The binder covered a patch of the lipocalin-like domain-containing protein from Flavobacteriaceae where β-strands present aromatic and aliphatic side chains, bordered by loops and several acidic residues. The starting design was a 63-residue minibinder of two helices joined by a loop.

Target sequence: MKKILLTSVLLTLLYTSGFSQTLNTETLCKKWYLEKYEVMWVDYEPEEKEKNDYMLLKSDMTYMGLDEGIKTAGKWTFNTEKNYFTMFNDKGEAINFFIDKLSMNKMVLNIDIKEMDGVDIHYTTKE

Starting binder sequence: MLSFDEIIDLLIEKIDEKIEEAENIAETSSNDFIARLARRLYLRYLPRQREYLEDLRREDRRR

Co-folded model of the target and the binder:
């Protein structure tokens, strides 16, 4: 019973997410390196202090990374129906990122803050 | 039928709106994550975009 129910839930998630931008946990659970910022209509390369920034999303629903060269860690959740994930910092503060594009080697995030809807953050895998 | 100057003015107006919003977030938000993103992504770059647009308008007017 539990194996059948768990298998059904997994199949449903894969089936429902296969229609959009290939959103699934397997594709997200990688080490994503900061590639560039797209601010309004202009691309900017990361500044020196954030040039090595990365985000590692793990399948145990934890993350770690660098934020302006400072180590970060916390928990994350994923909403497949609305195509966003939520990151929680060590203070319990949360932020949502909408996933505008996701492939095997590229991830583009839009910050779910109304006043900052003109920012996309581009990540890539180092392959 | 917008002219070049009118297009630049609209872009600058939108940028100024976003700068004001980002300044408010950076000053008032209790969520440090949000305040830092506003400073890093808008307050760092939007003034540069605004200056570039001002330069374009000045060059166009000299023609």
């Amino acid at each position: 019973m539990k194996k059948i129910l768990l298998t059904s839930v997994l199949l449903t998630l894969l089936y429902t997410s296969g229609f959009s931008q290939t959103l699934n946990t397997e594709t997200l659970c990688k080490k994503w390196y900061l590639e560039k910022y797209e601010v309004m209509w202009v691309d900017y390369e990361p500044e020196e202090k954030e040039k090595n920034d990365y985000m590692l999303l793990k399948s145990d629903m934890t993350y770690m990374g660098l934020d302006e060269g400072i180590k970060t860690a916390g928990k994350w959740t994923f909403n497949t129906e609305k195509n966003y994930f939520t990151m929680f910092n060590d203070k319990g503060e949360a932020i949502n990122f909408f996933i505008d594009k996701l492939s095997m080697n590229k991830m583009v995030l839009n910050i779910d803050i109304k006043e900052m809807d003109g920012v996309d953050i581009h990540y890539t895998t180092k392959e | 039928m917008l002219s070049f100057d009118e297009i630049i003015d609209l872009l600058i107006e939108k940028i100024d709106e976003k700068i004001e919003e980002a300044e408010n977030i950076a000053e008032t938000s209790s969520n440090d994550f949000i305040a830092r993103l506003a400073r890093r992504l808008y307050l760092r770059y939007l003034p540069r975009q605004r200056e570039y647009l001002e330069d374009l308008r000045r060059e166009d007017r000299r023609r």

All structures, and all verdicts on whether a mutation strengthened, weakened or maintained binding, came from computation rather than experiment. Each design was made by mutating the best binder so far and was compared with it.

The first design, with asparagine in place of Phe33 and leucine in place of Tyr45, was predicted to be severely damaging. Both sites lay on the binder's second helix. Asn33 still touched the target's Ile95, while Leu45 kept the target's Val39 and Tyr44 but lost Tyr37. Giving up two aromatic rings probably left these nonpolar surfaces less well covered.

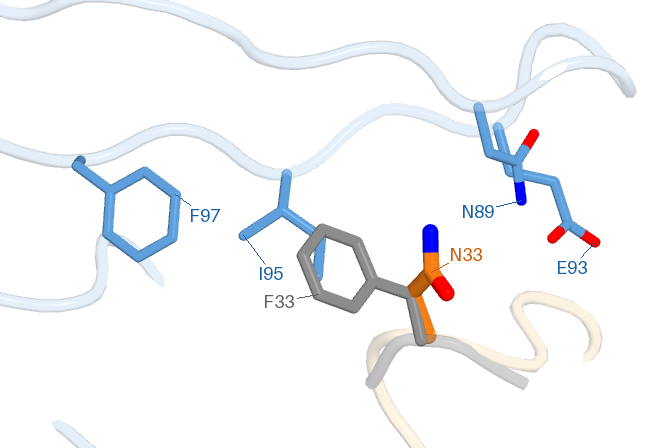
Asparagine in place of Phe33 near the target's Ile95 and Phe97, with the old side chain gray, the new one orange and target residues blue. Throughout, dashed lines are the polar contacts of just the one model drawn; the text goes by what most predictions agree on, which may be fewer bonds.

Arginine in place of loop residue Asn31, lysine in place of Arg40 and valine in place of Tyr45 were together predicted to be highly damaging. Arg31 preserved the old contacts, and Lys40 bridged to the target's Glu50 and Glu68 instead of Asp67 and Glu68. Valine, like leucine, failed to reach the target's Tyr37.

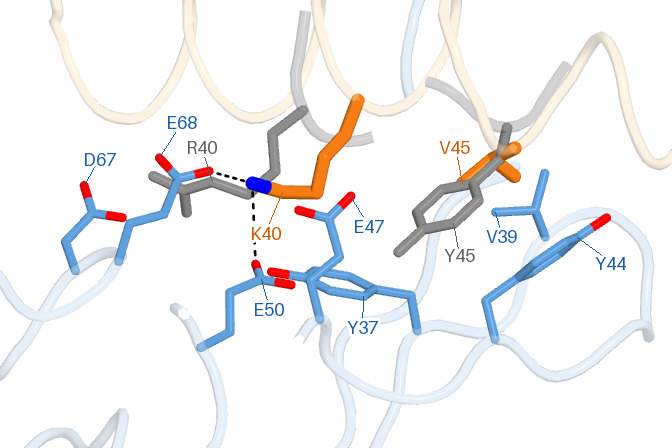
Lysine in place of Arg40 and valine in place of Tyr45, with the target's Tyr37, Tyr44, Glu50 and Glu68.

Glutamate in place of both Arg40 and Arg44, with serine in place of Tyr42, was predicted to be very damaging. No reliable binding arrangement emerged. The arginines had paired with the target's Glu50, Asp67 and Glu68, so reversing their charges plausibly caused repulsion. Serine also removed a ring that had rested on the target's Val39, Met116 and Val119.

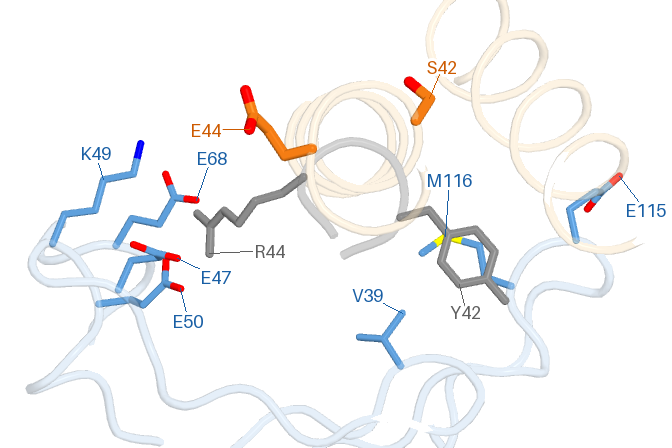
Serine in place of Tyr42 and glutamate in place of Arg44, overlaid on the earlier pose near the target's Val39, Glu50 and Glu68.

Next came aspartate in place of Asn31 and histidine in place of both Asp32 and Tyr45, a combination predicted to be strongly damaging. Asp31 gained a hydrogen bond to the target's Asn89 but sat near the like charge of Glu93. His32 lost the salt bridge to the target's Lys91, and His45 retained only the target's Tyr44.

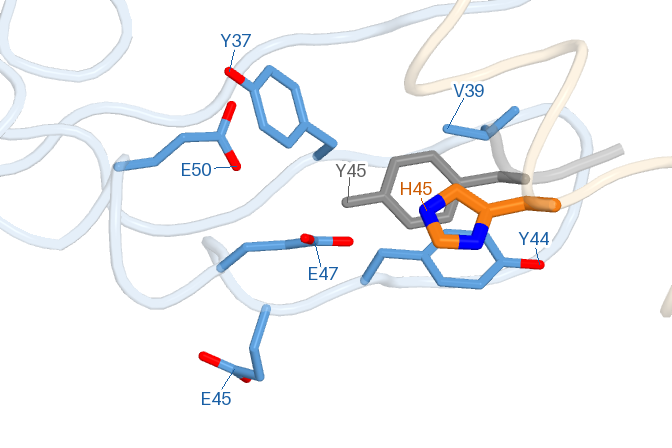
Histidine in place of Tyr45, with the target's Tyr37, Val39 and Tyr44.

Leucine in place of Phe33 and lysine in place of Leu37 were predicted to be damaging. Leu33 came away from the target's Ile95, and Lys37 exchanged contact with the target's Ile111 for a salt bridge to Asp67. The new ion pair apparently did not repay the lost hydrophobic packing.

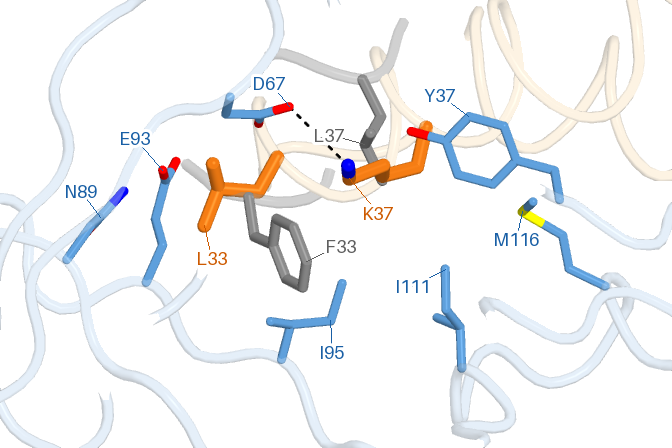
Leucine in place of Phe33 and lysine in place of Leu37, with the target's Asp67, Ile95 and Ile111.

With glycine in place of Arg40 and lysine in place of Gln49, the predicted effect was severely damaging. The binder could not be placed with confidence. Glycine removed the salt bridges to the target's Asp67 and Glu68 and may have loosened the helix. Gln49 had hydrogen-bonded to the target's Tyr44 and Val39 backbone.

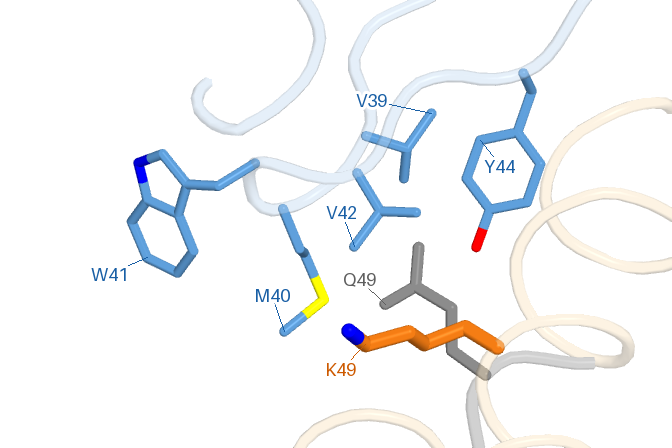
Lysine in place of Gln49, with the target's Val39, Val42 and Tyr44.

Tryptophan in place of Arg44 and arginine in place of Tyr45 were predicted to be highly damaging. Trp44 only grazed the target's Glu47 and lost the bridges to Glu50 and Glu68. Arg45 paired with the target's Glu47 and Glu50 but left Tyr37 and Val39, suggesting that charge and ring were better suited to their original positions.

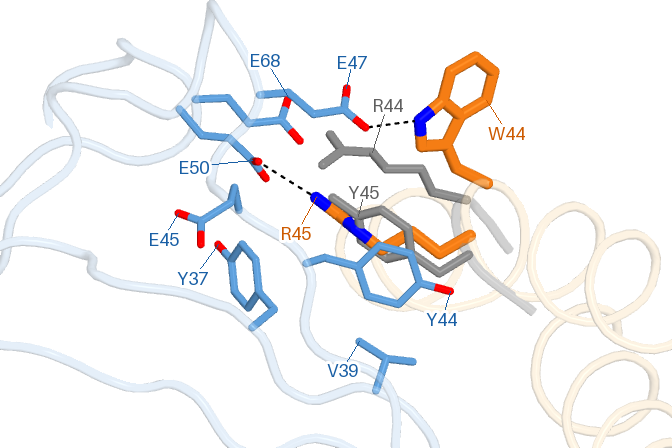
Tryptophan in place of Arg44 and arginine in place of Tyr45, with the target's Tyr37, Glu47 and Glu50.

Valine in place of Ile25, on the first helix, and tryptophan in place of Tyr45 were predicted to be advantageous. Val25 touched the target's Met116 as well as Glu115. Trp45 kept the target's Tyr37, Val39 and Tyr44 and added a backbone hydrogen bond with Tyr44. Leucine and valine at position 45 had made that bond too, so broad aromatic coverage seemed the likelier benefit, though neither mutation was tested alone. This became the best design so far.

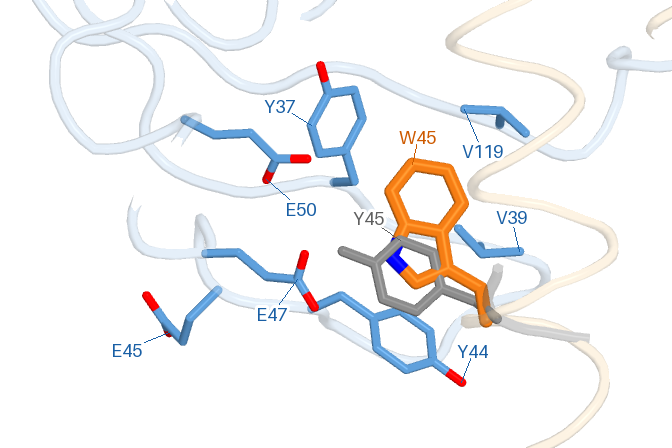
Tryptophan in place of Tyr45, with the target's Tyr37, Val39 and Tyr44.

Proline in place of Lys18 and phenylalanine in place of Ala38 were predicted to be very damaging. Phe38 reached the target's Ile113, Glu115 and Met116, where alanine had only brushed Met116. However, Pro18 lost the salt bridge to the target's Asp117 and, lacking a backbone NH, may have distorted the first helix.

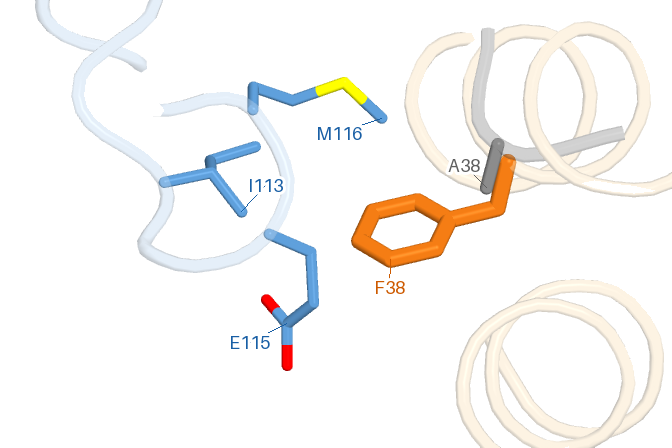
Phenylalanine in place of Ala38, with the target's Ile113, Glu115 and Met116.

Isoleucine in place of Leu11, methionine in place of Ala22 and phenylalanine in place of Gln49 were jointly predicted to be advantageous. Ile11 only skimmed the target's Met40, but Met22 lay against the target's Glu115 and Met116, where alanine had made no lasting contact. Phe49 stayed on the target's Val42 while giving up glutamine's hydrogen bonds. Added nonpolar burial may have outweighed that loss. All three mutations were carried forward, alongside Val25 and Trp45.

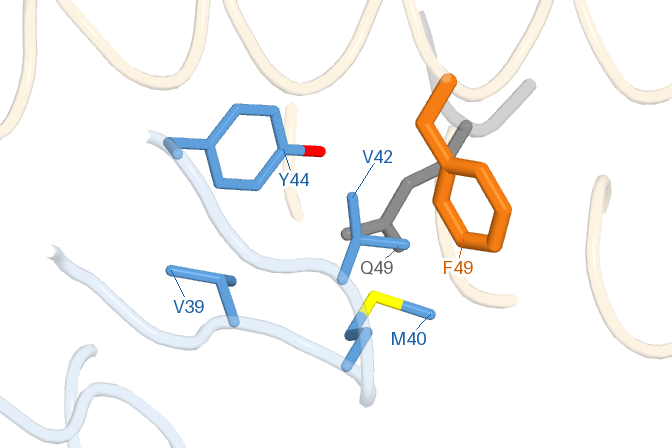
Phenylalanine in place of Gln49, with the target's Val39, Val42 and Tyr44.

Alanine in place of Ile15 and lysine in place of Asn24, both on the first helix, were predicted to be damaging. Position 24 had no stable target contact either way. Ile15 had rested on the target's Met40, which alanine scarcely reached, making lost packing the likelier cause.

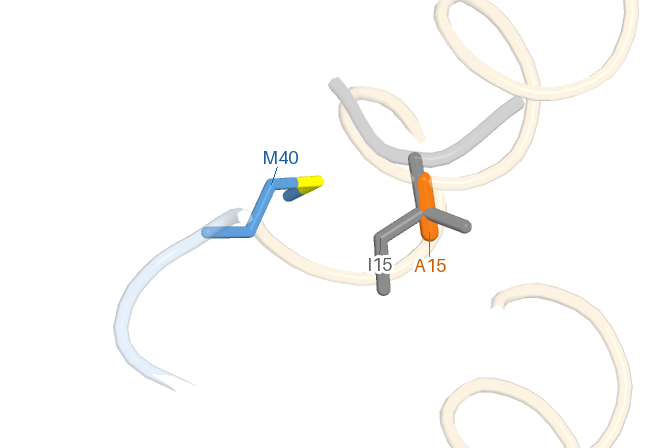
Alanine in place of Ile15, with the target's Met40.

A design with aspartate in place of Asn31, tyrosine in place of Arg36 and phenylalanine in place of Arg48 was predicted to be severely damaging. Its position on the target was uncertain. Asn31 had touched the target's Ile95, and the arginines had bridged to the target's Asp67 and Glu47, respectively. Removing two positive charges and adding a negative one probably suited this acidic surface poorly.

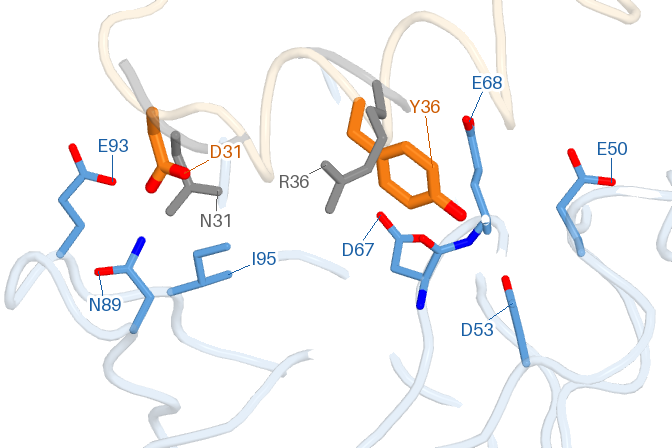
Aspartate in place of Asn31 and tyrosine in place of Arg36, overlaid on the earlier pose near the target's Asp67, Glu68 and Ile95.

Methionine in place of both Ile11 and Phe33, with arginine in place of Met22, was predicted to be damaging. Met11 made no lasting contact, while Arg22 stayed on the target's Met116 and gained a salt bridge to Asp117. Met33 kept the target's Asp67 and Phe97 but lost Ile95, perhaps because a flexible chain filled the site less well than a ring.

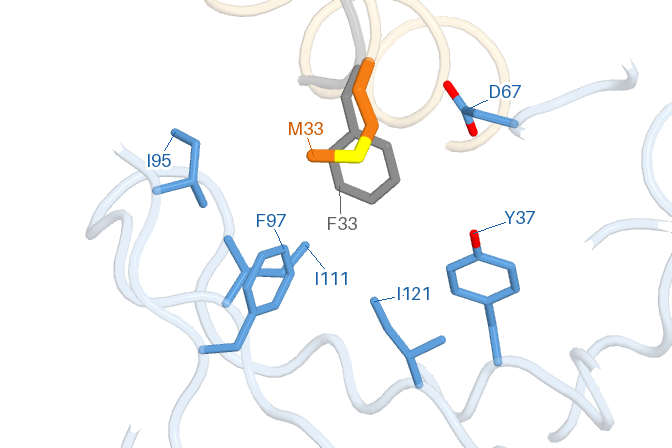
Methionine in place of Phe33, with the target's Asp67, Ile95 and Phe97.

Serine in place of both Asp9 and Asn31, plus valine in place of Asp60, was predicted to be strongly damaging. Positions 9 and 60 had no stable target contacts before or after. Ser31 only grazed the target's Ile95, on which asparagine had rested, and the binder's Arg44 lost its bridge to the target's Glu50. These changes hardly explained so large an effect.

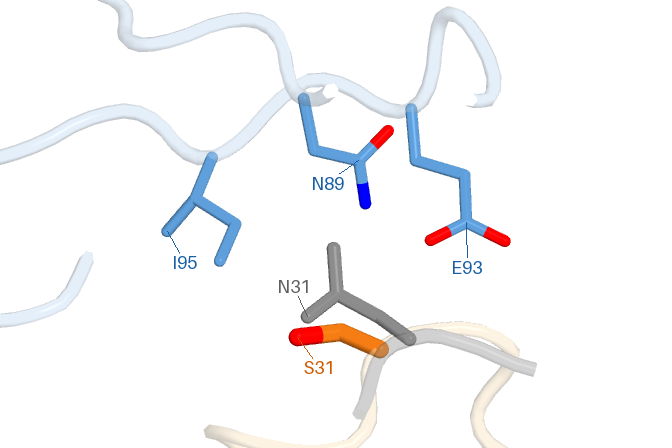
Serine in place of Asn31, with the target's Asn89, Glu93 and Ile95.

Lysine in place of Ile11, arginine in place of Lys18 and valine in place of Phe33 were predicted to be damaging. Lys11 reached the target's Trp41, and Arg18 touched the target's Met40 while moving its hydrogen bond from the backbone of Glu115 to that of Asp117. Val33 lost the target's Ile95 and Phe97, which probably outweighed those additions.

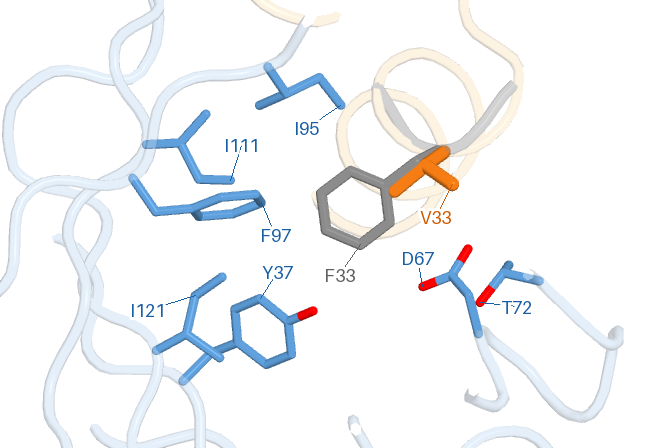
Valine in place of Phe33, with the target's Asp67, Ile95 and Phe97.

In the binder's loop, glutamate in place of Ser29 and serine in place of Asn31 were predicted to be highly damaging. Neither new residue held a target contact, and the binder shifted, with its first helix losing contacts to the target's Met40 and Glu115. Asn31 may have helped set the loop's shape as well as touching the target's Ile95.

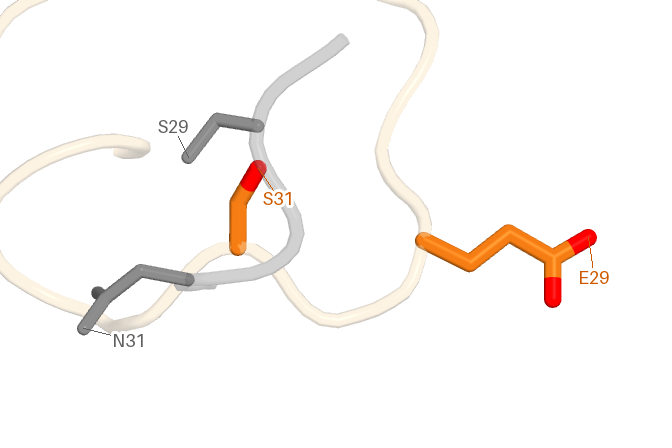
Glutamate in place of Ser29 and serine in place of Asn31, with the old binder overlaid on the new pose.

Leucine in place of Arg36, tyrosine in place of Arg44 and lysine in place of Arg48 were predicted to be very damaging. Leu36 still touched the target's Glu68 but lost Ile70 and the bridge to Asp67. Tyr44 and Lys48 of the binder held no stable contacts, where the arginines had bridged to the target's Glu47 and, from position 44, Glu50. Even lysine's retained charge did not preserve the pairing here.

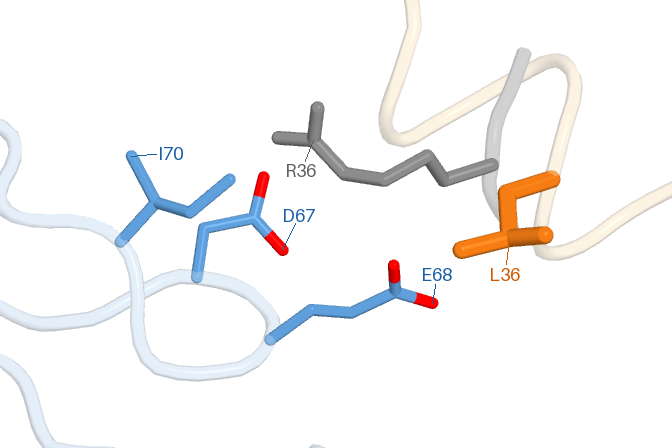
Leucine in place of Arg36, with the target's Asp67, Glu68 and Ile70.

The best design overall carried Ile11, Met22, Val25, Trp45 and Phe49. Together these mutations were predicted to be strongly advantageous over the start, and the interface was modelled with confidence.

Final binder sequence: MLSFDEIIDLIIEKIDEKIEEMENVAETSSNDFIARLARRLYLRWLPRFREYLEDLRREDRRR

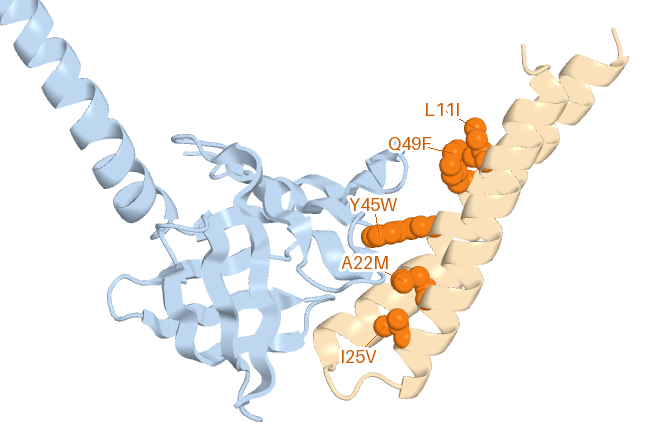
The final complex, with the target pale blue, the binder pale orange and side chains that differ from the start as orange spheres.

The predictions favored a second helix combining hydrophobic packing with positive charge. Binder position 45 appeared to need a large aromatic ring against the target's Tyr37 and Tyr44, and position 33 a phenylalanine against Ile95 and Phe97. The binder's Ile34, Leu37, Leu41 and Phe49 extended the nonpolar face, while arginines at 36, 40, 44 and 48 paired with the target's Glu47, Glu50, Asp67 and Glu68. On the first helix, Ile15 and Met22 supplied nonpolar contacts to the target's Met40 and Met116, and in the loop every design that replaced Asn31 fared much worse.

Since mutations always came in groups, these preferences remained inferences. The predictions argued against smaller or charged side chains at 33 and 45, removing or reversing the arginines' charges, putting proline or glycine within the helices, and trading hydrophobic packing for an extra salt bridge.